# Antibody edits at a surface of Thalassotalea TusB

A loop lysine was the most distinctive residue of the site on TusB, a sulfurtransferase complex subunit from Thalassotalea. The binder was an antibody Fv. All structures and binding effects described here were computed, and none was measured.

Target sequence: MLHIIRQSPFQQDISHELACLLTSHDEVVLIDDGVYFCQCLHLQLLLDKSKTVYLVQEHAQARGISAAKGTLGITFDELSTLILEANKTLTWQT

Starting design: VH: QVQLVQSGAEVRKPGASVTVSCKTSGYSFNDLFIVWVRQAPGQGLEWMGVIYPRLSIKYFAQKFKGRVTLTRDTSTSTVFMELSSLRSDDTAIYYCARSDGGLFGAGSMYTAEFWGQGTLVTVSS VL: DIVMTQSPLSLPVTPGEAASISCRSSQSLLYNDRYNYLDWYLQKPGQSPQLLIYLASKRFTGVPHRFSGSGSGTEFTLKISRVEAEDVGVYYCMQSLTTPTFGQGTKVEIK

Here is the predicted structure of the unmutated complex.
Amino acid sequence: MLHIIRQSPFQQDISHELACLLTSHDEVVLIDDGVYFCQCLHLQLLLDKSKTVYLVQEHAQARGISAAKGTLGITFDELSTLILEANKTLTWQT
Amino acid sequence: QVQLVQSGAEVRKPGASVTVSCKTSGYSFNDLFIVWVRQAPGQGLEWMGVIYPRLSIKYFAQKFKGRVTLTRDTSTSTVFMELSSLRSDDTAIYYCARSDGGLFGAGSMYTAEFWGQGTLVTVSS
Amino acid sequence: DIVMTQSPLSLPVTPGEAASISCRSSQSLLYNDRYNYLDWYLQKPGQSPQLLIYLASKRFTGVPHRFSGSGSGTEFTLKISRVEAEDVGVYYCMQSLTTPTFGQGTKVEIK
Repeated sequence: MLHIIRQSPFQQDISHELACLLTSHDEVVLIDDGVYFCQCLHLQLLLDKSKTVYLVQEHAQARGISAAKGTLGITFDELSTLILEANKTLTWQT
Repeated sequence: QVQLVQSGAEVRKPGASVTVSCKTSGYSFNDLFIVWVRQAPGQGLEWMGVIYPRLSIKYFAQKFKGRVTLTRDTSTSTVFMELSSLRSDDTAIYYCARSDGGLFGAGSMYTAEFWGQGTLVTVSS
Repeated sequence: DIVMTQSPLSLPVTPGEAASISCRSSQSLLYNDRYNYLDWYLQKPGQSPQLLIYLASKRFTGVPHRFSGSGSGTEFTLKISRVEAEDVGVYYCMQSLTTPTFGQGTKVEIK
């Protein structure tokens, strides 16, 4: 399953709820305000519990966010590929 | 059971290009990173770059930007490293290696876990 | 680029003795006060390199317990508690905090 995180952890921190649902086969992508996870210590829960945590570069750059170590930066086109290849998606937004 | 099998030795003249293949087995090709490292005769190790095959995402050491091309063929679980504009100091053994940054929890995508057998590339006039 | 400096560059040993190899980085390898991005590799004669230690102190799967890594920040040590004949080869440290760079290597050989 691909988890798409659009909301900031500083507005509502879903990291513990998501960590309970994640399996080692699940993936996470940080988009929009979800890129603020790069400034949150709870990002480590997602890195530990998922197969891969992706970061949309354009969204991070637009917000002046530096990629956290352990995340994989991707473009809009790569995000589209990631979503199209996913069997199931779950979006986390306010 | 994880195996990385590289193509055979190559000889080239200065100014030419060379391609080394790295065929993987024993794991899901798209799930992990492939790192490239070289070693000149009698010298140490030099990190060149990495590819994430699932999305064809690449990162290169500055020294090799513009000369190294990394590609993959998901149908054959194979990564290809092309080095262009060859010089005599490019004579080296070229290694591919698998990296699993996600399993360490710290996200070290550059750690080389399992290595191919190496491919000697000789550049001589 | 982060420069990695190993010492000694050559280390003759007697089997059964302890051995110690040092690696120093030009910048701290400690990230978020939690992880040191430093690996150790062994290249046995005529073989490909193999991973021994990652994150400064963690043994890779199948690596004998006689190998231990320690250190933090800019100074790191690989120790072999009792050297065996199959431990001969060249040992490299590598930093992976940024674009990876290797130390020069330490050649361990039986004297």

Antibody residues are marked HC (heavy chain) or LC (light chain) and numbered sequentially along each chain. At the start, target Lys69 lay against LC Tyr31 and LC Tyr37. LC Tyr31 hydrogen-bonded to its backbone, and the backbones of LC Ser96 and LC Leu97 also bonded to this lysine. HC Phe33, Tyr52, Ile57 and Met109 gathered around target Leu72. Salt bridges joined HC Arg54 to target Glu27 and Glu85, and HC Asp31 to target Lys51.

Design 1. Asparagine in place of HC Ser108 gave a better predicted binder than the start. Neither residue contacted the target steadily. HC Leu55 newly touched target Glu78, but the contacts offered no clear explanation. This design became the template, the running best on which further edits were made.

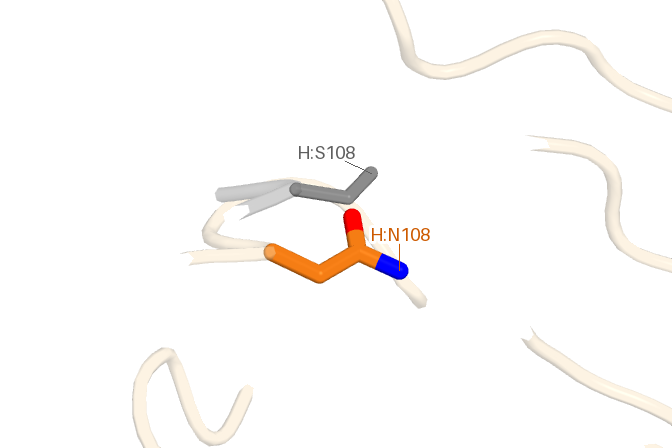
Asparagine (orange) in place of HC Ser108 (gray), with no target residue (blue in other close-ups) near enough to draw. Only one of the repeated predictions is pictured each time, with dashes for its possible hydrogen bonds; the text goes by what most predictions agree on, which may be fewer bonds.

Design 2. With arginine in place of LC Tyr31 and glutamine in place of LC Leu97, the design scored far below the template. Both original residues had hydrogen-bonded to target Lys69, and the variant could not be placed reliably. Losing the ring that lay against the lysine may have mattered, although the edits were not separated.

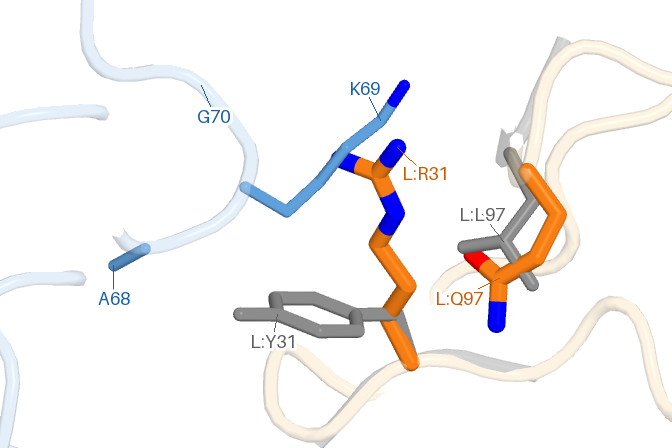
LC Arg31 and LC Gln97 overlaid on the earlier pose, beside target Ala68, Lys69 and Gly70.

Design 3. Tryptophan in place of LC Tyr37, with aspartate in place of LC Leu97, was far inferior by the score. No dependable binding arrangement emerged. A larger ring and a negative charge might seem suited to target Lys69, but LC Leu97 had bonded through its backbone, so an acid there would not necessarily face the lysine.

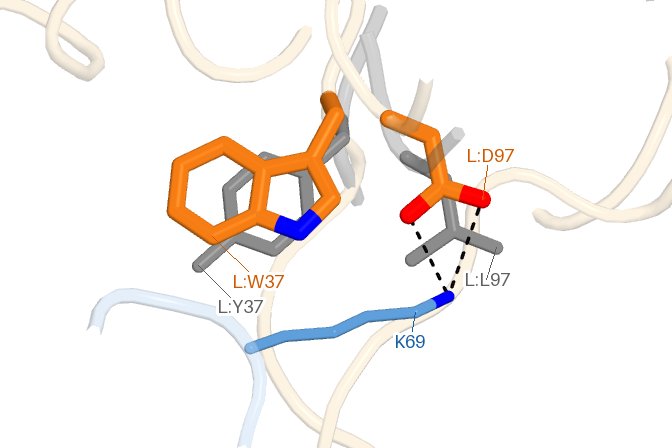
The LC Trp37 and LC Asp97 edits, with target Lys69.

Design 4. Arginine in place of HC Tyr52 made a much poorer predicted binder. The tyrosine had rested against target Tyr54 and Leu72 and hydrogen-bonded to the former, whereas the variant's position was uncertain. A flexible, charged side chain probably suited this largely nonpolar patch less well than a ring.

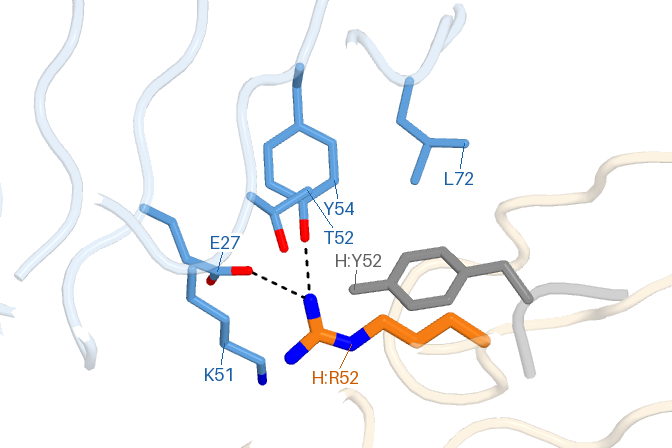
Arginine in place of HC Tyr52, with target Glu27, Lys51, Thr52, Tyr54 and Leu72.

Design 5. Lysine in place of HC Gly101 and arginine in place of HC Phe104 together scored above the template. Neither original residue had a steady contact. The lysine now met target Thr52 and the arginine grazed target Asp48, while HC Leu55 left target Glu78 and LC Tyr35 lost a hydrogen bond to target Asp48. Long, basic side chains may have extended the loop's reach toward this polar edge. Both edits were carried forward.

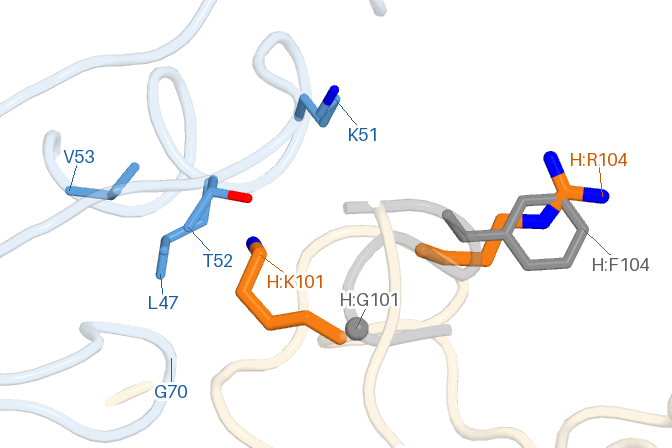
The HC Lys101 and HC Arg104 edits, with target Leu47, Lys51, Thr52, Val53 and Gly70.

Design 6. Methionine in place of HC Arg54, with aspartate in place of HC Gly105, scored far below the template. Salt bridges to target Glu27 and Glu85 gave way to faint contact with target Glu27, Tyr54 and Leu82. The glycine had brushed target Gln44, Leu47 and Asp48, but the aspartate found no steady partner. Lost charge pairing was a plausible cause, though an acid near target Asp48 could also have contributed.

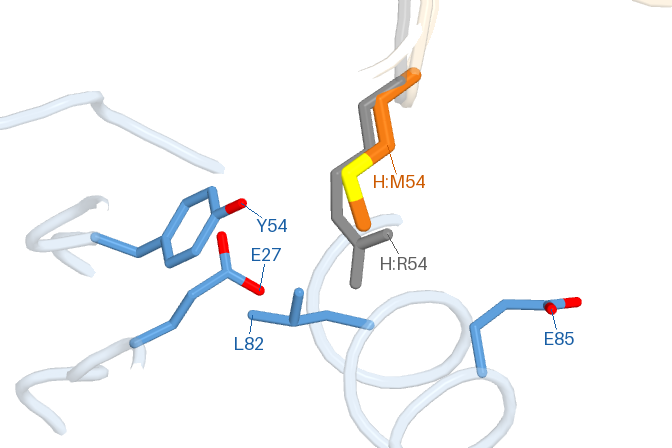
Methionine in place of HC Arg54, with target Glu27, Tyr54, Leu82 and Glu85.

Design 7. Alanine in place of HC Phe33 and aspartate in place of HC Glu113 yielded a design that was superior by the score. The alanine gave up the ring's contact with target Leu72, and HC Tyr52 lost both its hydrogen bond and its packing with target Tyr54. Neither acid at HC position 113 engaged the target steadily. The contacts therefore did not explain the gain. Both edits entered the template.

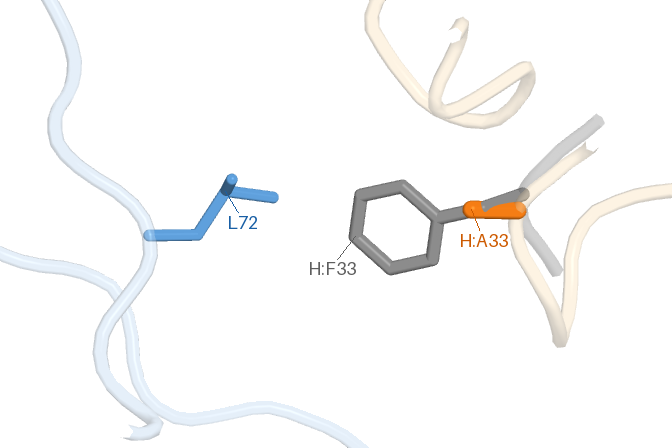
Alanine in place of HC Phe33, with target Leu72.

Design 8. Isoleucine in place of HC Leu55, with leucine in place of HC Gly105, was a poorer predicted binder. The isoleucine kept contact with target Thr81 but exchanged target Tyr54 for Leu82. The new leucine only grazed target Asp48, and LC Leu97 gained packing against target Lys69. Either altered branching or the loss of a flexible glycine could have impaired the fit.

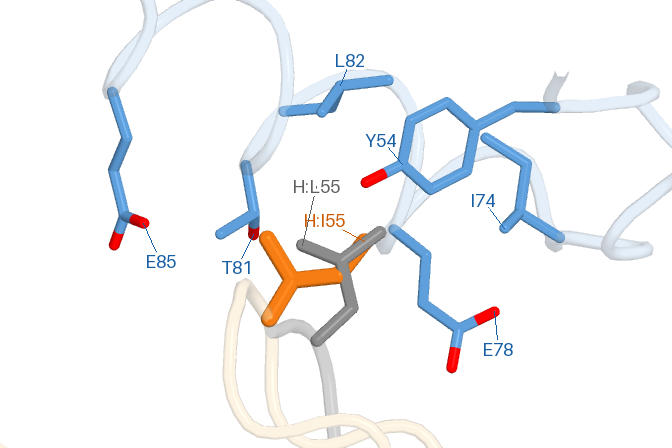
Isoleucine in place of HC Leu55, with target residues including Tyr54, Thr81 and Leu82.

Design 9. With glutamate in place of HC Ile57 and aspartate in place of LC Tyr31, the design was far inferior by the score. The glutamate still touched target Leu72 but traded target Glu78 for Ile74, perhaps because like charges repelled. The aspartate stayed against target Lys69 without the tyrosine's hydrogen bond and formed no salt bridge. A new bond from HC Tyr59 to the backbone of target Gly73 did not compensate.

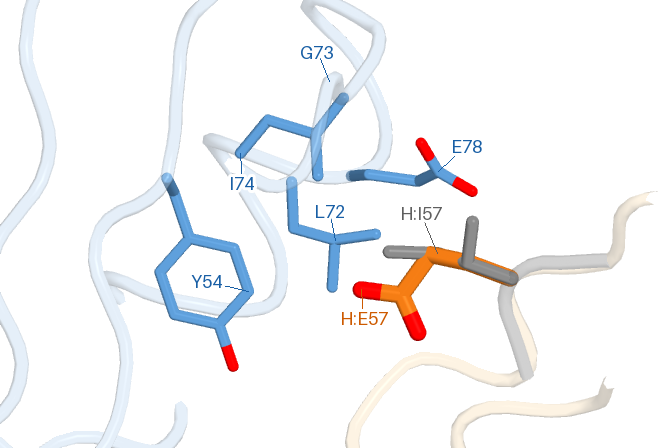
Glutamate in place of HC Ile57, with target Tyr54, Leu72, Gly73, Ile74 and Glu78.

Design 10. Arginine in place of LC Tyr31 and lysine in place of LC Tyr37 produced a much poorer predicted binder. Both rings had flanked target Lys69, and without them no trustworthy complex was predicted. The edits probably replaced favorable packing along the lysine with repulsion between positive charges.

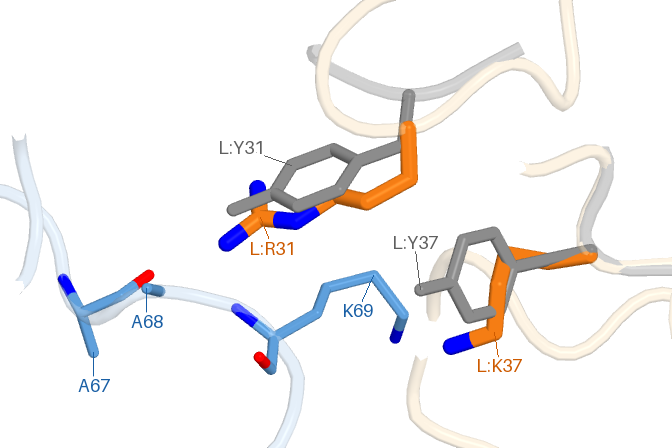
LC Arg31 and LC Lys37 overlaid on the earlier pose, beside target Ala67, Ala68 and Lys69.

Design 11. Histidine in place of LC Tyr31, with leucine in place of LC Asp33, scored below the template. Histidine kept a ring against target Lys69 but lacked the hydrogen bond to its backbone, possibly through shorter reach. The leucine lost the aspartate's light touch on target Gln44, while HC Lys101 gained a bond to the backbone of target Ser50. Either edit could have borne the cost.

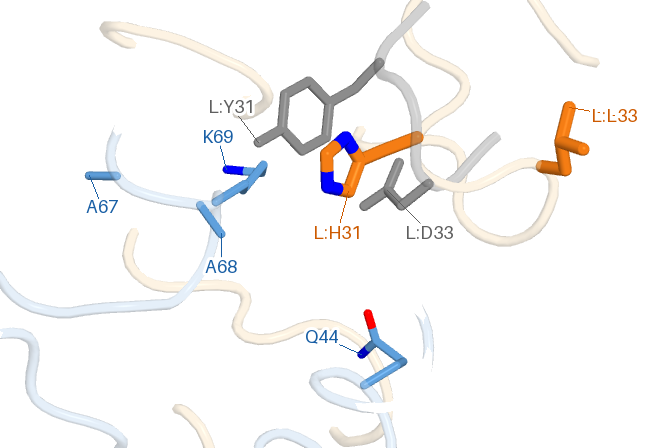
The LC His31 and LC Leu33 edits, with target Gln44, Ala67, Ala68 and Lys69.

Design 12. Leucine in place of HC Gly105, combined with aspartate in place of LC Ser96, was inferior by the score. Yet the aspartate kept the backbone bond to target Lys69 and added a salt bridge. The leucine's backbone bonded to target Gln44, which the glycine had only brushed, and HC Lys101 bonded to the backbone of target Ser50. These gains left the result unexplained, although the leucine edit had also accompanied the decline in design 8.

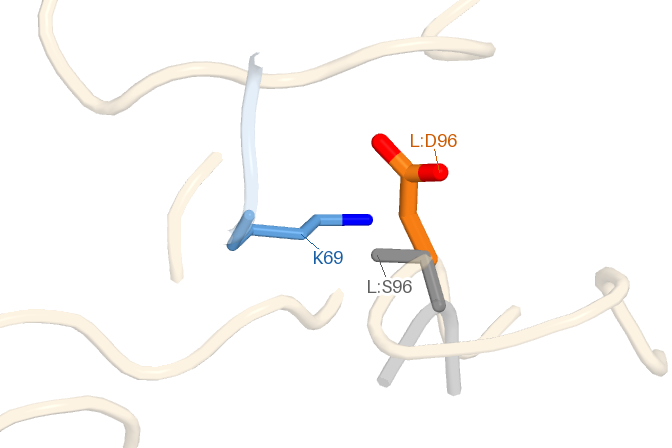
Aspartate in place of LC Ser96, with target Lys69.

Design 13. Isoleucine in place of HC Leu55 and arginine in place of HC Ile57 scored far below the template. The arginine formed a salt bridge with target Glu78 and bonded to the backbone of target Gly73, but no longer covered target Leu72. At HC position 55, packing against target Tyr54 and Thr81 dwindled to glancing contacts nearby. The new polar bonds apparently could not replace a close nonpolar fit.

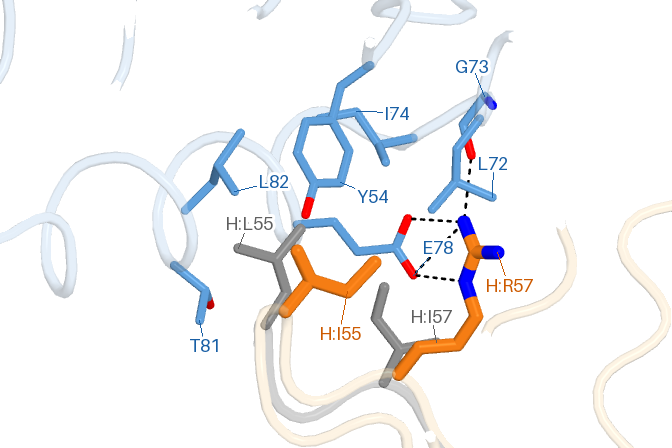
HC Ile55 and HC Arg57, with the earlier binder overlaid on the new pose, near target Tyr54, Leu72, Gly73, Glu78 and Thr81.

Design 14. Isoleucine in place of LC Asp33 gave a poorer predicted binder. Marginal contact with target Gln44 disappeared, although backbone-mediated hydrogen bonds newly linked HC Lys101 to target Ser50 and HC Gly105 to target Asp48. Consistent with design 11, this suggested that the position suited a small polar residue better than a hydrophobic one.

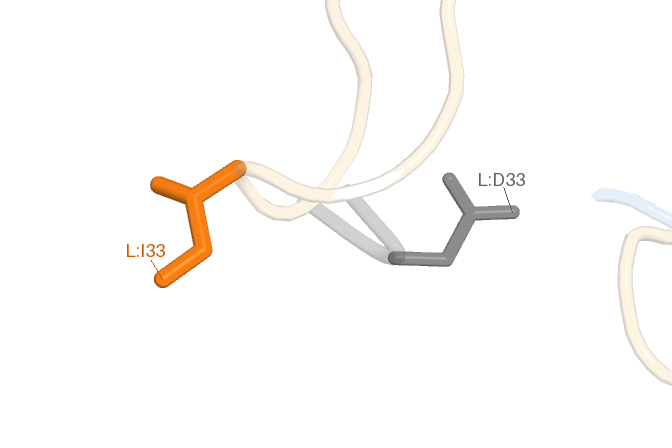
Isoleucine in place of LC Asp33, with the earlier binder overlaid on the new pose and no target residue close enough to draw.

Design 15. Asparagine in place of HC Arg104 was inferior by the score. In the template, the arginine lay against target Asp48 and hydrogen-bonded to the backbones of target Asp48 and Ser50. Asparagine made no steady contact, probably because it was too short, and a new bond from HC Lys101 to the backbone of target Ser50 did not offset the loss.

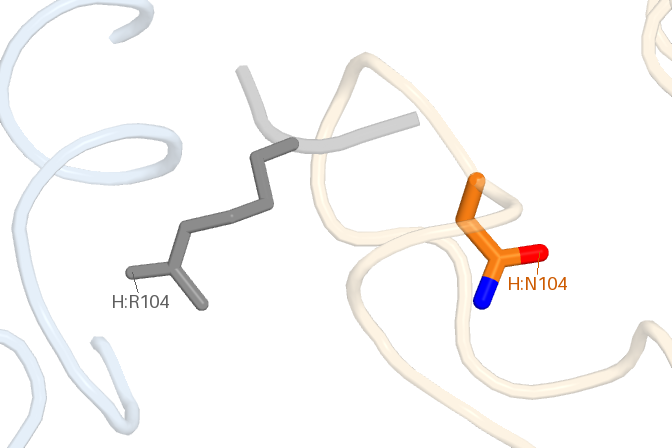
Asparagine in place of HC Arg104, with the earlier binder overlaid on the new pose and no target residue within drawing range.

Design 7 was the best overall, scoring far above the start with a confidently predicted interface. It carried HC Ala33, Lys101, Arg104, Asn108 and Asp113, with the LC unchanged.

Final design: VH: QVQLVQSGAEVRKPGASVTVSCKTSGYSFNDLAIVWVRQAPGQGLEWMGVIYPRLSIKYFAQKFKGRVTLTRDTSTSTVFMELSSLRSDDTAIYYCARSDKGLRGAGNMYTADFWGQGTLVTVSS VL: DIVMTQSPLSLPVTPGEAASISCRSSQSLLYNDRYNYLDWYLQKPGQSPQLLIYLASKRFTGVPHRFSGSGSGTEFTLKISRVEAEDVGVYYCMQSLTTPTFGQGTKVEIK

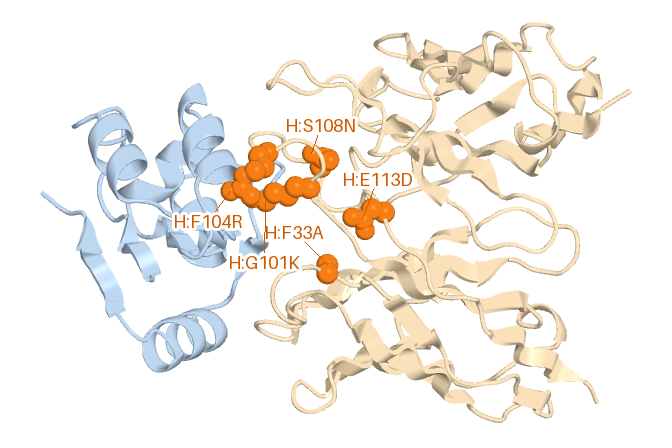
The final complex, with the target pale blue, the binder pale orange and side chains that differ from the start as orange spheres.

The predictions favored tyrosines at LC positions 31 and 37 around target Lys69, supported by backbone bonds from LC Ser96 and Leu97. Across target Tyr54, Leu72 and Thr81, they favored aromatic or nonpolar packing from HC Tyr52, Leu55 and Ile57, alongside the unedited HC Tyr59 and Met109. The ring of HC Phe33 was dispensable. At the polar edges, they favored long basic side chains: HC Arg54 for target Glu27 and Glu85, and HC Lys101 and Arg104 for the target backbone at Leu47, Asp48 and Ser50. HC Asp31 retained its pairing with target Lys51.

The predictions disfavored charge at HC position 52, a shorter side chain at HC position 104 and hydrophobic residues at LC position 33. On the less direct evidence of paired edits, they also disfavored replacing either LC tyrosine or HC Gly105, neutralizing HC Arg54, and placing isoleucine at HC position 55 or charge at HC position 57. An added salt bridge or hydrogen bond did not ensure a better predicted binder.